# Nanobody mutants against a Pseudomonadota toxin

The target is a toxin from Pseudomonadota, or possibly one domain of it: MRFQYDPIKSATNLKKHRVSFADAEGALKDLLAVTVEDPDADDERRFVTVGLGSAGELLVVVWTERDDKCRLISARRATRRERKLYES

The starting nanobody (VHH) is: QVQLQESGGGLVQPGSSLRLSCAASGFTFDRRTMHWVRQAPGKGPEWVSSIVRDGSVTNYATSVKGRFSISRDNPSKTLYLQMNSLRPEDSAVYYCAAPGGKKPTLDIDELGYRGQGTQVTVSS

Predicted complex (target, then binder):
């Protein structure tokens, strides 16, 4: 699994959410992760994944598939209700 | 108007298989992640499985992984759940479900569309 991201978005995300995209890549590698799809993304398919980040916290990661890579868009910590779905 | 209708439930013995179907109409079925949710008497709803629009990503609750298989047929607007090696703890009403809004959701309480359900009872 290969990753890419916009460095500006990575910096903005770290400032806003205190989650690095390096940590978020762990959530996309999590074998127990749950992934759903944005129904309104027409040009590029957009996915939302709840999974365990590399630093050990449960994250929600928004990403798209581009050129056979996972392009990270945003990452934040999961809410209690989102954790409930992951722990199902 | 949105309609989801589940079928295929029944009373079976442990170790049996069942295939559930869900007929969908009145919404953009072919663009939405679809879900199966189950509810046993006296318990809250439990997420079971989900499948993205083209079937390329499937997800399963730990309790059913390896035994259940979700699939969909977009031309016929039908969602399926193949349930193998059924156990008494799988007994529940099974619902197919979808987000009611345009946002993707990772919260089963925000799945705004679901059907009337189909009863699965596994007993010796």

The site centres on the target strand Val34–Glu37 and the following loop, Asp38–Asp40. The nanobody's CDR1 and CDR2 hydrogen-bond to this stretch of backbone, while CDR3 reaches a cluster of target valines and the helix bearing Arg81. Framework Trp47 rests against target Val34, Leu85 and Ser88. Numbering is sequential along each chain and follows no antibody scheme.

All structures here are predicted, and each mutant's effect is inferred from the modelled interface rather than measured. Every mutant carries two mutations and is compared with the reference, the best design so far, initially the starting sequence.

## 1. Ser50→Thr and Asn59→Leu

Ser50→Thr with Asn59→Leu is expected to hurt badly. In the reference CDR2, Ser50 only grazes target Thr35, whereas Asn59 hydrogen-bonds to that residue's backbone and lies against target Val34. Leucine cannot make the hydrogen bond, which may be why the mutant has no reliable placement on the toxin.

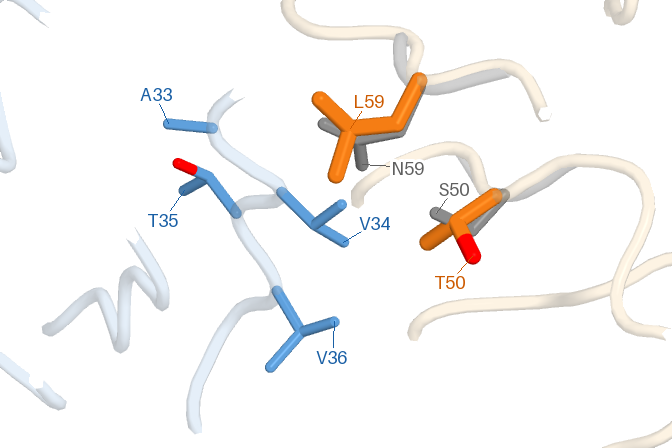
Asn59→Leu and Ser50→Thr are laid onto the reference pose near target Ala33–Val36, with old side chains gray, new ones orange and target residues blue. Each close-up shows one of several predicted models, with close polar atoms joined by dashes; a bond that most other predictions lack is treated as absent in the text.

## 2. Arg32→Tyr and Asn59→Pro

Predicted binding is much weaker with Arg32→Tyr and Asn59→Pro, and no dependable complex emerges. Arg32 in CDR1 merely brushes target Pro39. The likelier trouble is proline at 59, which removes the amide that reaches target Thr35 and may distort the nanobody's own backbone.

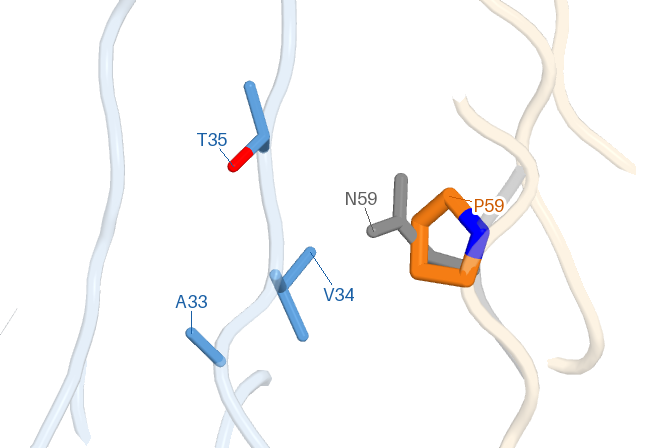
Asn59→Pro is overlaid on the reference pose beside target Ala33, Val34 and Thr35.

## 3. Asp54→Ser and Lys102→Asp

Asp54→Ser plus Lys102→Asp is predicted to be very harmful. Asp54 in CDR2 forms a salt bridge with target Arg45, and Lys102 in CDR3 leans on target Asp40. The mutant's geometry is uncertain, but it removes one charge pair and probably brings two acids together.

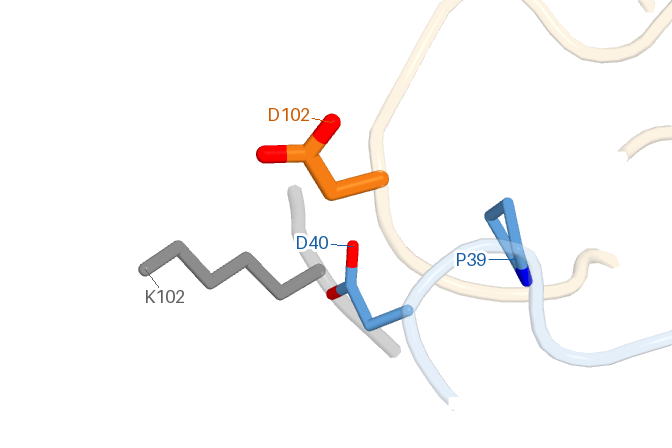
Lys102→Asp is shown with target Pro39 and Asp40.

## 4. Asp107→Trp and Glu110→Ser

The CDR3 mutations Asp107→Trp and Glu110→Ser sharply weaken predicted binding. Asp107 is salt-bridged to target Arg81, while Glu110 has no consistent partner on the toxin. Replacing the bridging acid with a bulky neutral ring is a plausible cause, though the new contacts cannot be established.

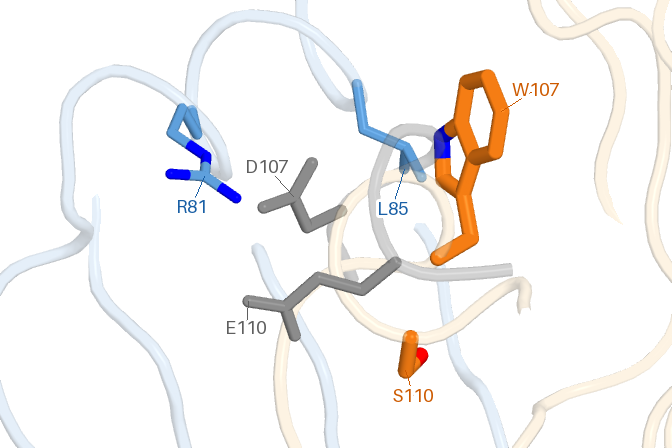
Asp107→Trp and Glu110→Ser are superposed on the reference pose near target Arg81 and Leu85.

## 5. Arg53→Ser and Ser56→Phe

Together, Arg53→Ser and Ser56→Phe are expected to hurt a great deal. Arg53 in CDR2 engages target Glu37 through packing, a salt bridge and a backbone hydrogen bond, and also bonds to the backbone of target Asp38. Serine would cover much less of this surface, and phenylalanine may crowd target Arg45, which Ser56 just skims. The mutant does not dock convincingly.

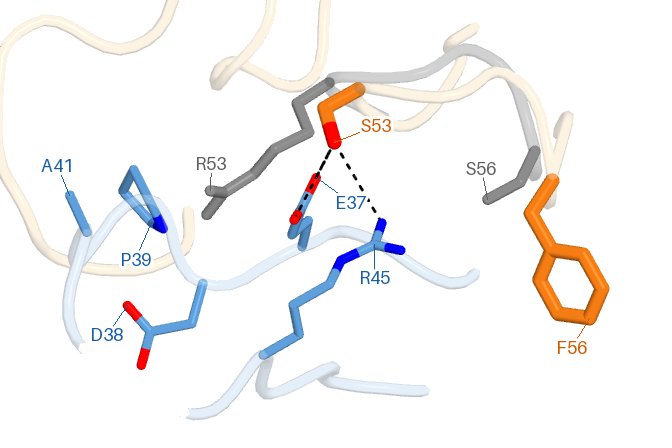
Arg53→Ser and Ser56→Phe appear with target Glu37, Asp38, Pro39 and Arg45.

## 6. Val52→Leu and Arg53→Ser

With Val52→Leu and Arg53→Ser, predicted binding is weaker, though the drop is smaller than in mutant 5. Val52 in CDR2 fits against target Val36 and Glu37, where leucine may be too long, and serine again gives up the reach of Arg53. The model is too uncertain to explain the milder loss.

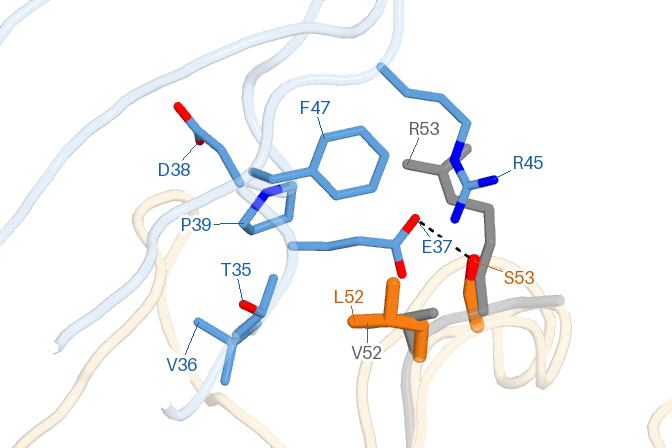
Val52→Leu and Arg53→Ser are shown with target Thr35–Pro39, Arg45 and Phe47.

## 7. Ser56→Lys and Ile108→Val

Combining Ser56→Lys with Ile108→Val is predicted to do substantial harm. Both original residues are peripheral, Ser56 at the edge of target Arg45 and Ile108 at the edge of target Leu85. Lysine could repel the arginine, but such faint contacts do not readily explain why the complex becomes ill-defined.

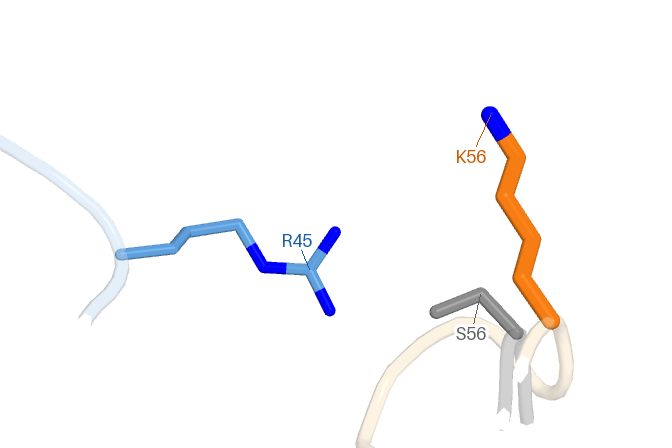
Ser56→Lys is shown beside target Arg45.

## 8. Val52→Asn and Lys102→Ile

Predicted binding falls steeply with Val52→Asn and Lys102→Ile. Asparagine puts a polar amide where valine meets target Val36, and isoleucine removes a positive charge beside target Asp40. Either could matter, and there is no trustworthy structure to distinguish them.

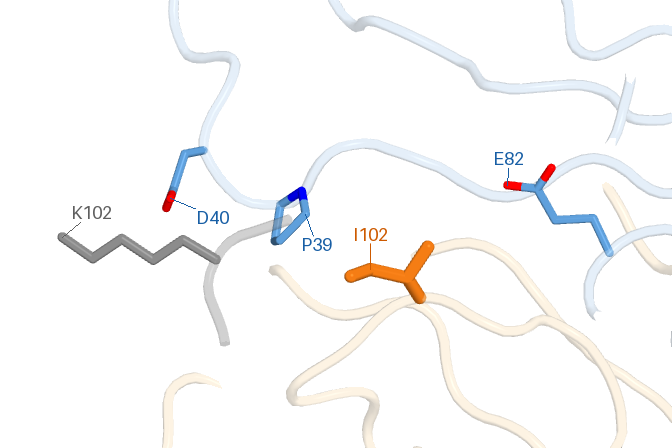
Lys102→Ile is laid onto the reference pose with target Pro39, Asp40 and Glu82.

## 9. Arg53→Leu and Glu110→Arg

Arg53→Leu with Glu110→Arg is expected to help greatly, and this mutant becomes the reference. Leu53 keeps the backbone hydrogen bond and packing with target Glu37 and adds packing against target Pro39. It gives up the salt bridge to Glu37 and the bond to target Asp38, but no longer holds a positive charge near target Arg45. Nonpolar contact and reduced repulsion may outweigh those losses.

Elsewhere, Ser56 gains a hydrogen bond to target Arg45, Pro104 trades contact with target Val48 for Glu37, and Arg31 loses its salt bridge to target Asp42. Position 110 has no persistent target contact before or after, yet the pairing prevents crediting leucine alone.

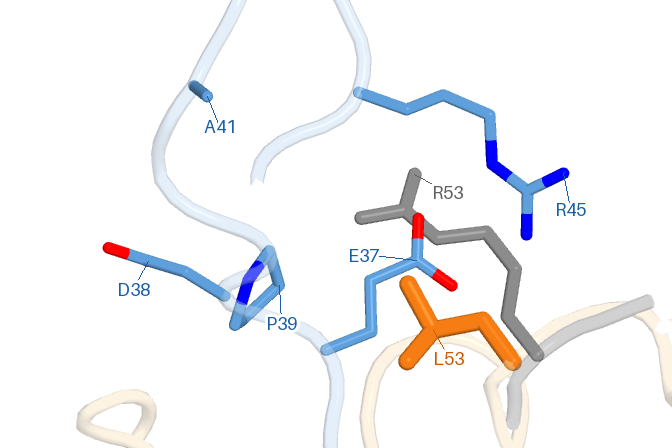
Arg53→Leu is shown with target Glu37, Asp38, Pro39 and Arg45.

## 10. Leu53→Glu and Ile108→Trp

Against the new reference, Leu53→Glu and Ile108→Trp give much weaker predicted binding. Glutamate would replace nonpolar packing on target Glu37 and Pro39 with a negative charge beside another. Tryptophan adds considerable bulk where Ile108 scarcely reaches target Leu85. Both are plausible costs, although the mutant's position is unresolved.

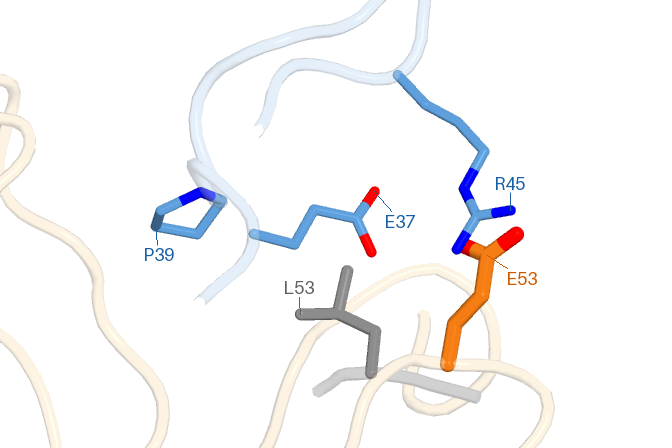
Leu53→Glu appears with target Glu37, Pro39 and Arg45.

## 11. Val52→Leu and Asp54→Ser

Val52→Leu and Asp54→Ser are predicted to be very harmful together, leaving no well-defined complex. Serine removes an acid that lies close to target Glu37, but also forfeits the salt bridge to target Arg45. Any relief seems insufficient to offset that loss, the larger side chain against target Val36, or both.

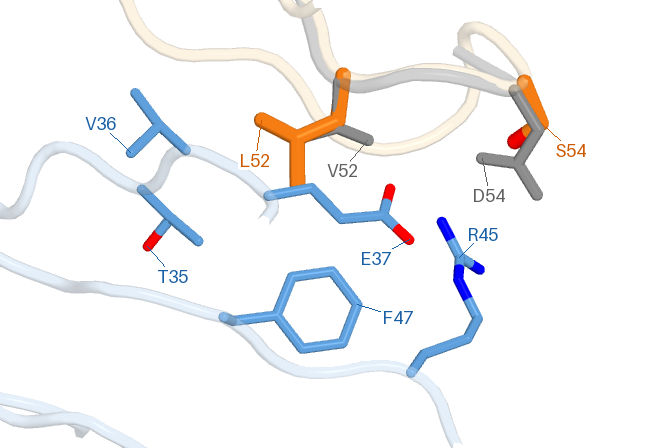
Val52→Leu and Asp54→Ser are overlaid on the reference pose near target Val36, Glu37 and Arg45.

## 12. Asn59→Ser and Thr105→Gln

A large loss of predicted binding follows Asn59→Ser and Thr105→Gln. Thr105 in CDR3 makes only glancing contact with target Val36. Serine at 59 remains polar but may be too short to reach the backbone of target Thr35 while covering Val34. The mutant cannot be placed securely enough to check.

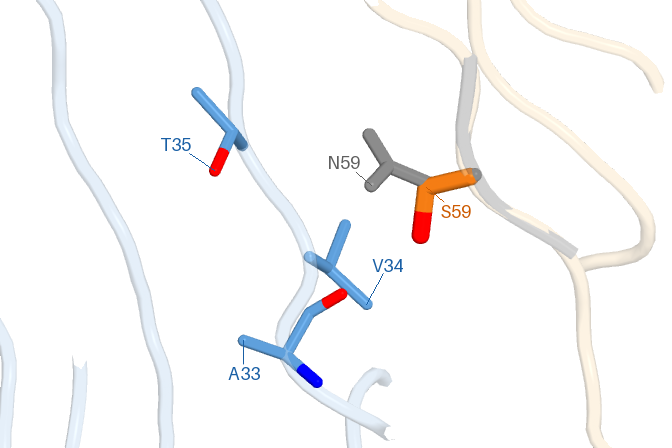
Asn59→Ser is superposed on the reference pose beside target Ala33, Val34 and Thr35.

## 13. Ser56→Thr and Asn59→Arg

Ser56→Thr plus Asn59→Arg is expected to hurt severely. Threonine retains the hydroxyl with which Ser56 bonds to target Arg45, though its methyl group could alter the geometry. Arginine is the more drastic change, probably too long for asparagine's place against target Val34 and Thr35. No clear binding mode emerges.

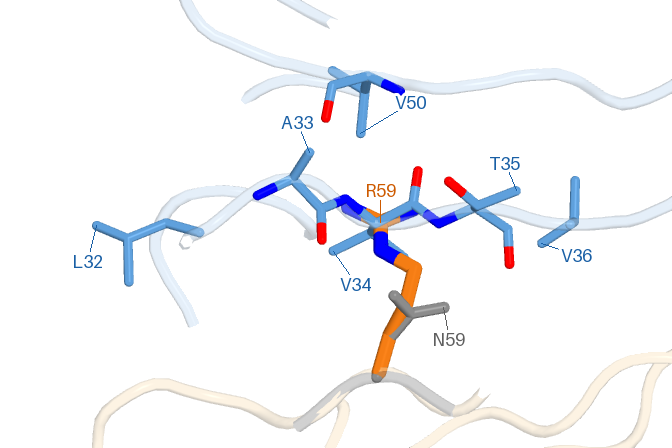
Asn59→Arg is laid onto the reference pose near target Leu32–Val36 and Val50.

## 14. Val52→Leu and Pro104→Val

Predicted binding is far weaker for Val52→Leu with Pro104→Val. Pro104 in CDR3 lies across target Val36, Glu37 and Asp38, and Val52 shares the first two partners. Losing proline's rigidity may loosen the loop while leucine crowds the same strand, but the new arrangement is uncertain.

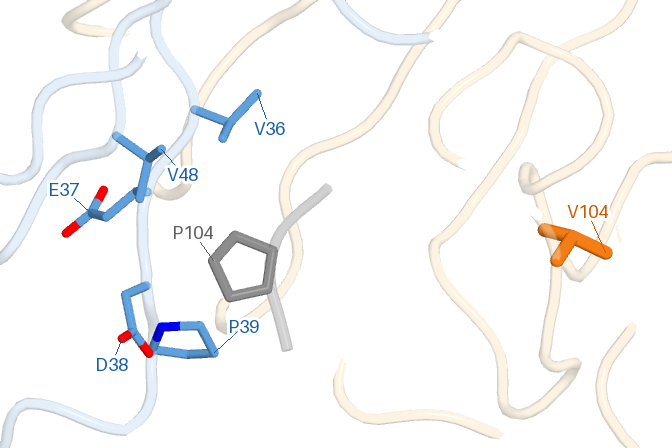
Pro104→Val is overlaid on the reference pose with target Val36–Pro39 and Val48.

## 15. Thr28→Asp and Val57→Ile

With Thr28→Asp and Val57→Ile, predicted binding is stronger, and both mutations pass into the reference. Ile57 in CDR2 keeps valine's contact with target Thr35 and also reaches target Phe47. One extra carbon thus appears to extend the packing while preserving the β-branched shape. Position 28 in CDR1 has no regular target contact as either residue, though a contribution from it cannot be excluded.

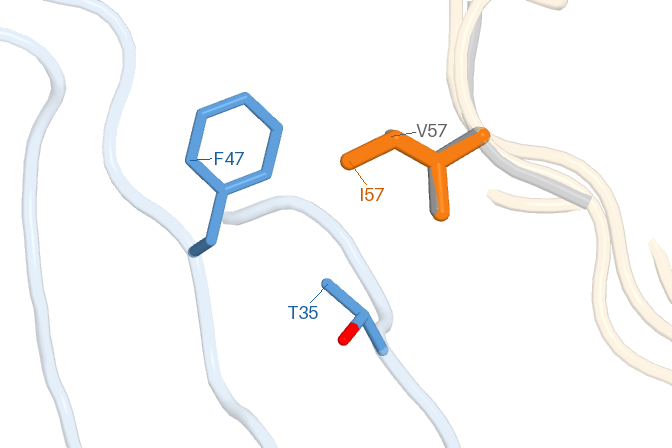
Val57→Ile is shown with target Thr35 and Phe47.

## 16. Leu53→Lys and Asp54→Trp

Leu53→Lys paired with Asp54→Trp is predicted to be highly damaging. Lysine returns a positive charge to the spot where leucine covers target Glu37 and Pro39, and tryptophan removes the acid that pairs with target Arg45. That arginine would face less favorable surroundings, which may explain the lack of a convincing complex.

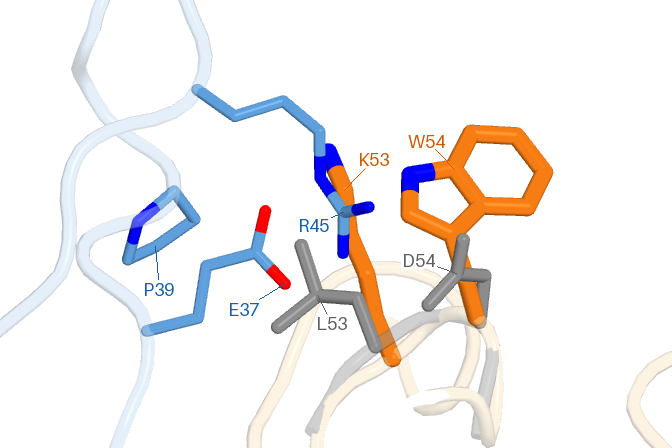
Leu53→Lys and Asp54→Trp are superposed on the reference pose near target Glu37, Pro39 and Arg45.

## 17. Pro104→Arg and Leu106→Ile

Pro104→Arg and Leu106→Ile are expected to hurt markedly. Leu106 in CDR3 nestles among target Val34, Val36, Val48, Val50 and Val60, and isoleucine, equally hydrophobic but differently branched, may fit poorly. Arginine might suit the charge of target Glu37 and Asp38, but it sacrifices the compact proline ring that rests on them. The mutant's own contacts are unresolved.

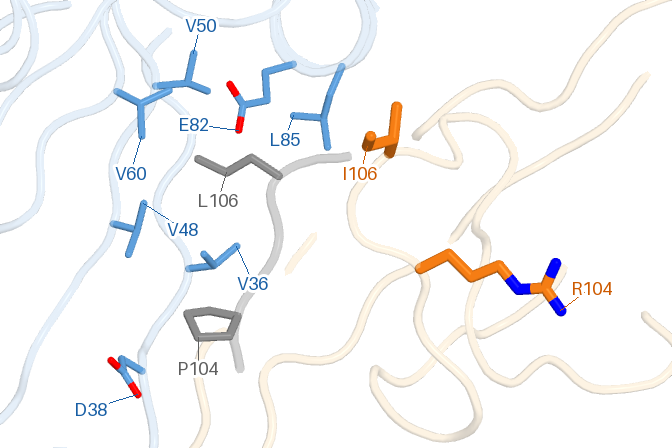
Pro104→Arg and Leu106→Ile are laid onto the reference pose near target Val36, Asp38, Val48, Val50 and Val60.

## 18. Thr33→Phe and Asn59→Phe

Thr33→Phe with Asn59→Phe leaves predicted binding much weaker. Thr33 in CDR1 touches target Val36 and bonds to the backbone of Glu37, while Asn59 in this reference bonds to the backbone of target Ala33 and Thr35. Phenylalanine side chains can supply none of these bonds and probably obstruct the approach, consistent with the uncertain docking.

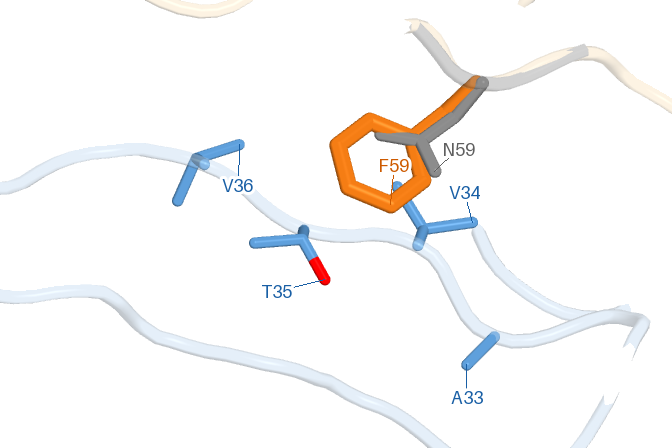
Asn59→Phe is overlaid on the reference pose along target Ala33–Val36.

## 19. Arg31→Ile and Asp109→Gln

Arg31→Ile and Asp109→Gln are predicted to do serious harm. In the reference, Arg31 in CDR1 lies against target Pro39 and hydrogen-bonds to its backbone, and Asp109 in CDR3 forms a salt bridge with target Arg81. Isoleucine has no side-chain donor and glutamine no charge, so two separate parts of the interface may loosen. The mutant has no dependable placement.

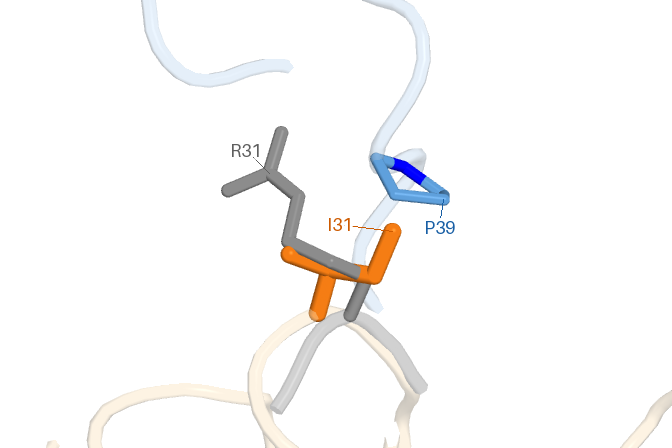
Arg31→Ile is superposed on the reference pose beside target Pro39.

## The best design and what the target wants

Mutant 15 is the best design, with far stronger predicted binding than the start. It carries Thr28→Asp, Arg53→Leu, Val57→Ile and Glu110→Arg.

Its sequence is: QVQLQESGGGLVQPGSSLRLSCAASGFDFDRRTMHWVRQAPGKGPEWVSSIVLDGSITNYATSVKGRFSISRDNPSKTLYLQMNSLRPEDSAVYYCAAPGGKKPTLDIDRLGYRGQGTQVTVSS

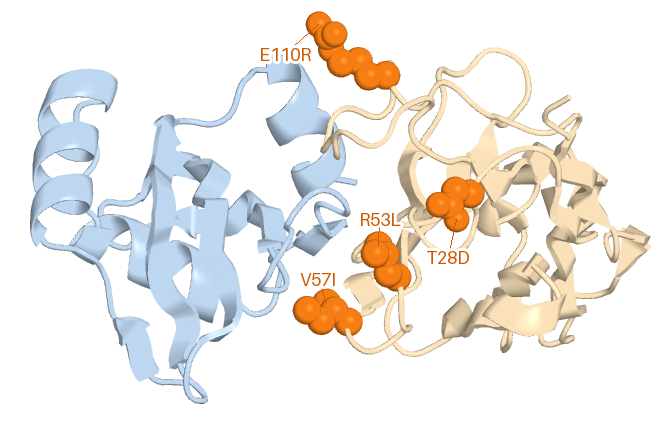
The final complex shows the target in pale blue and the nanobody in pale orange, with side chains that differ from the start as orange spheres.

The predictions favor a binder that follows the target's Val34–Glu37 strand closely. Compact polar side chains, Thr33 and Asn59, bond to the target backbone, and aliphatic Val52, Leu53 and Ile57 pack along the strand and out to target Pro39 and Phe47. In CDR3, Pro104 rests on the strand's end and Leu106 fills the valine cluster, while framework Trp47 spans target Val34 and Leu85.

Around this core, the favored polar residues have specific partners: an acid at 54 and a hydroxyl at 56 for target Arg45, acids at 107 and 109 by target Arg81, and a hydrogen-bond donor at 31 for the backbone of target Pro39.

The predictions argue against replacing Asn59, lengthening Val52 or making it polar, putting serine or a charge at 53, adding bulk at 33 or 56, and removing the acids that face the target's arginines. Because mutations always come in pairs, each preference is an inference, best supported at 59 and 52, where different replacements with different partners all weaken predicted binding.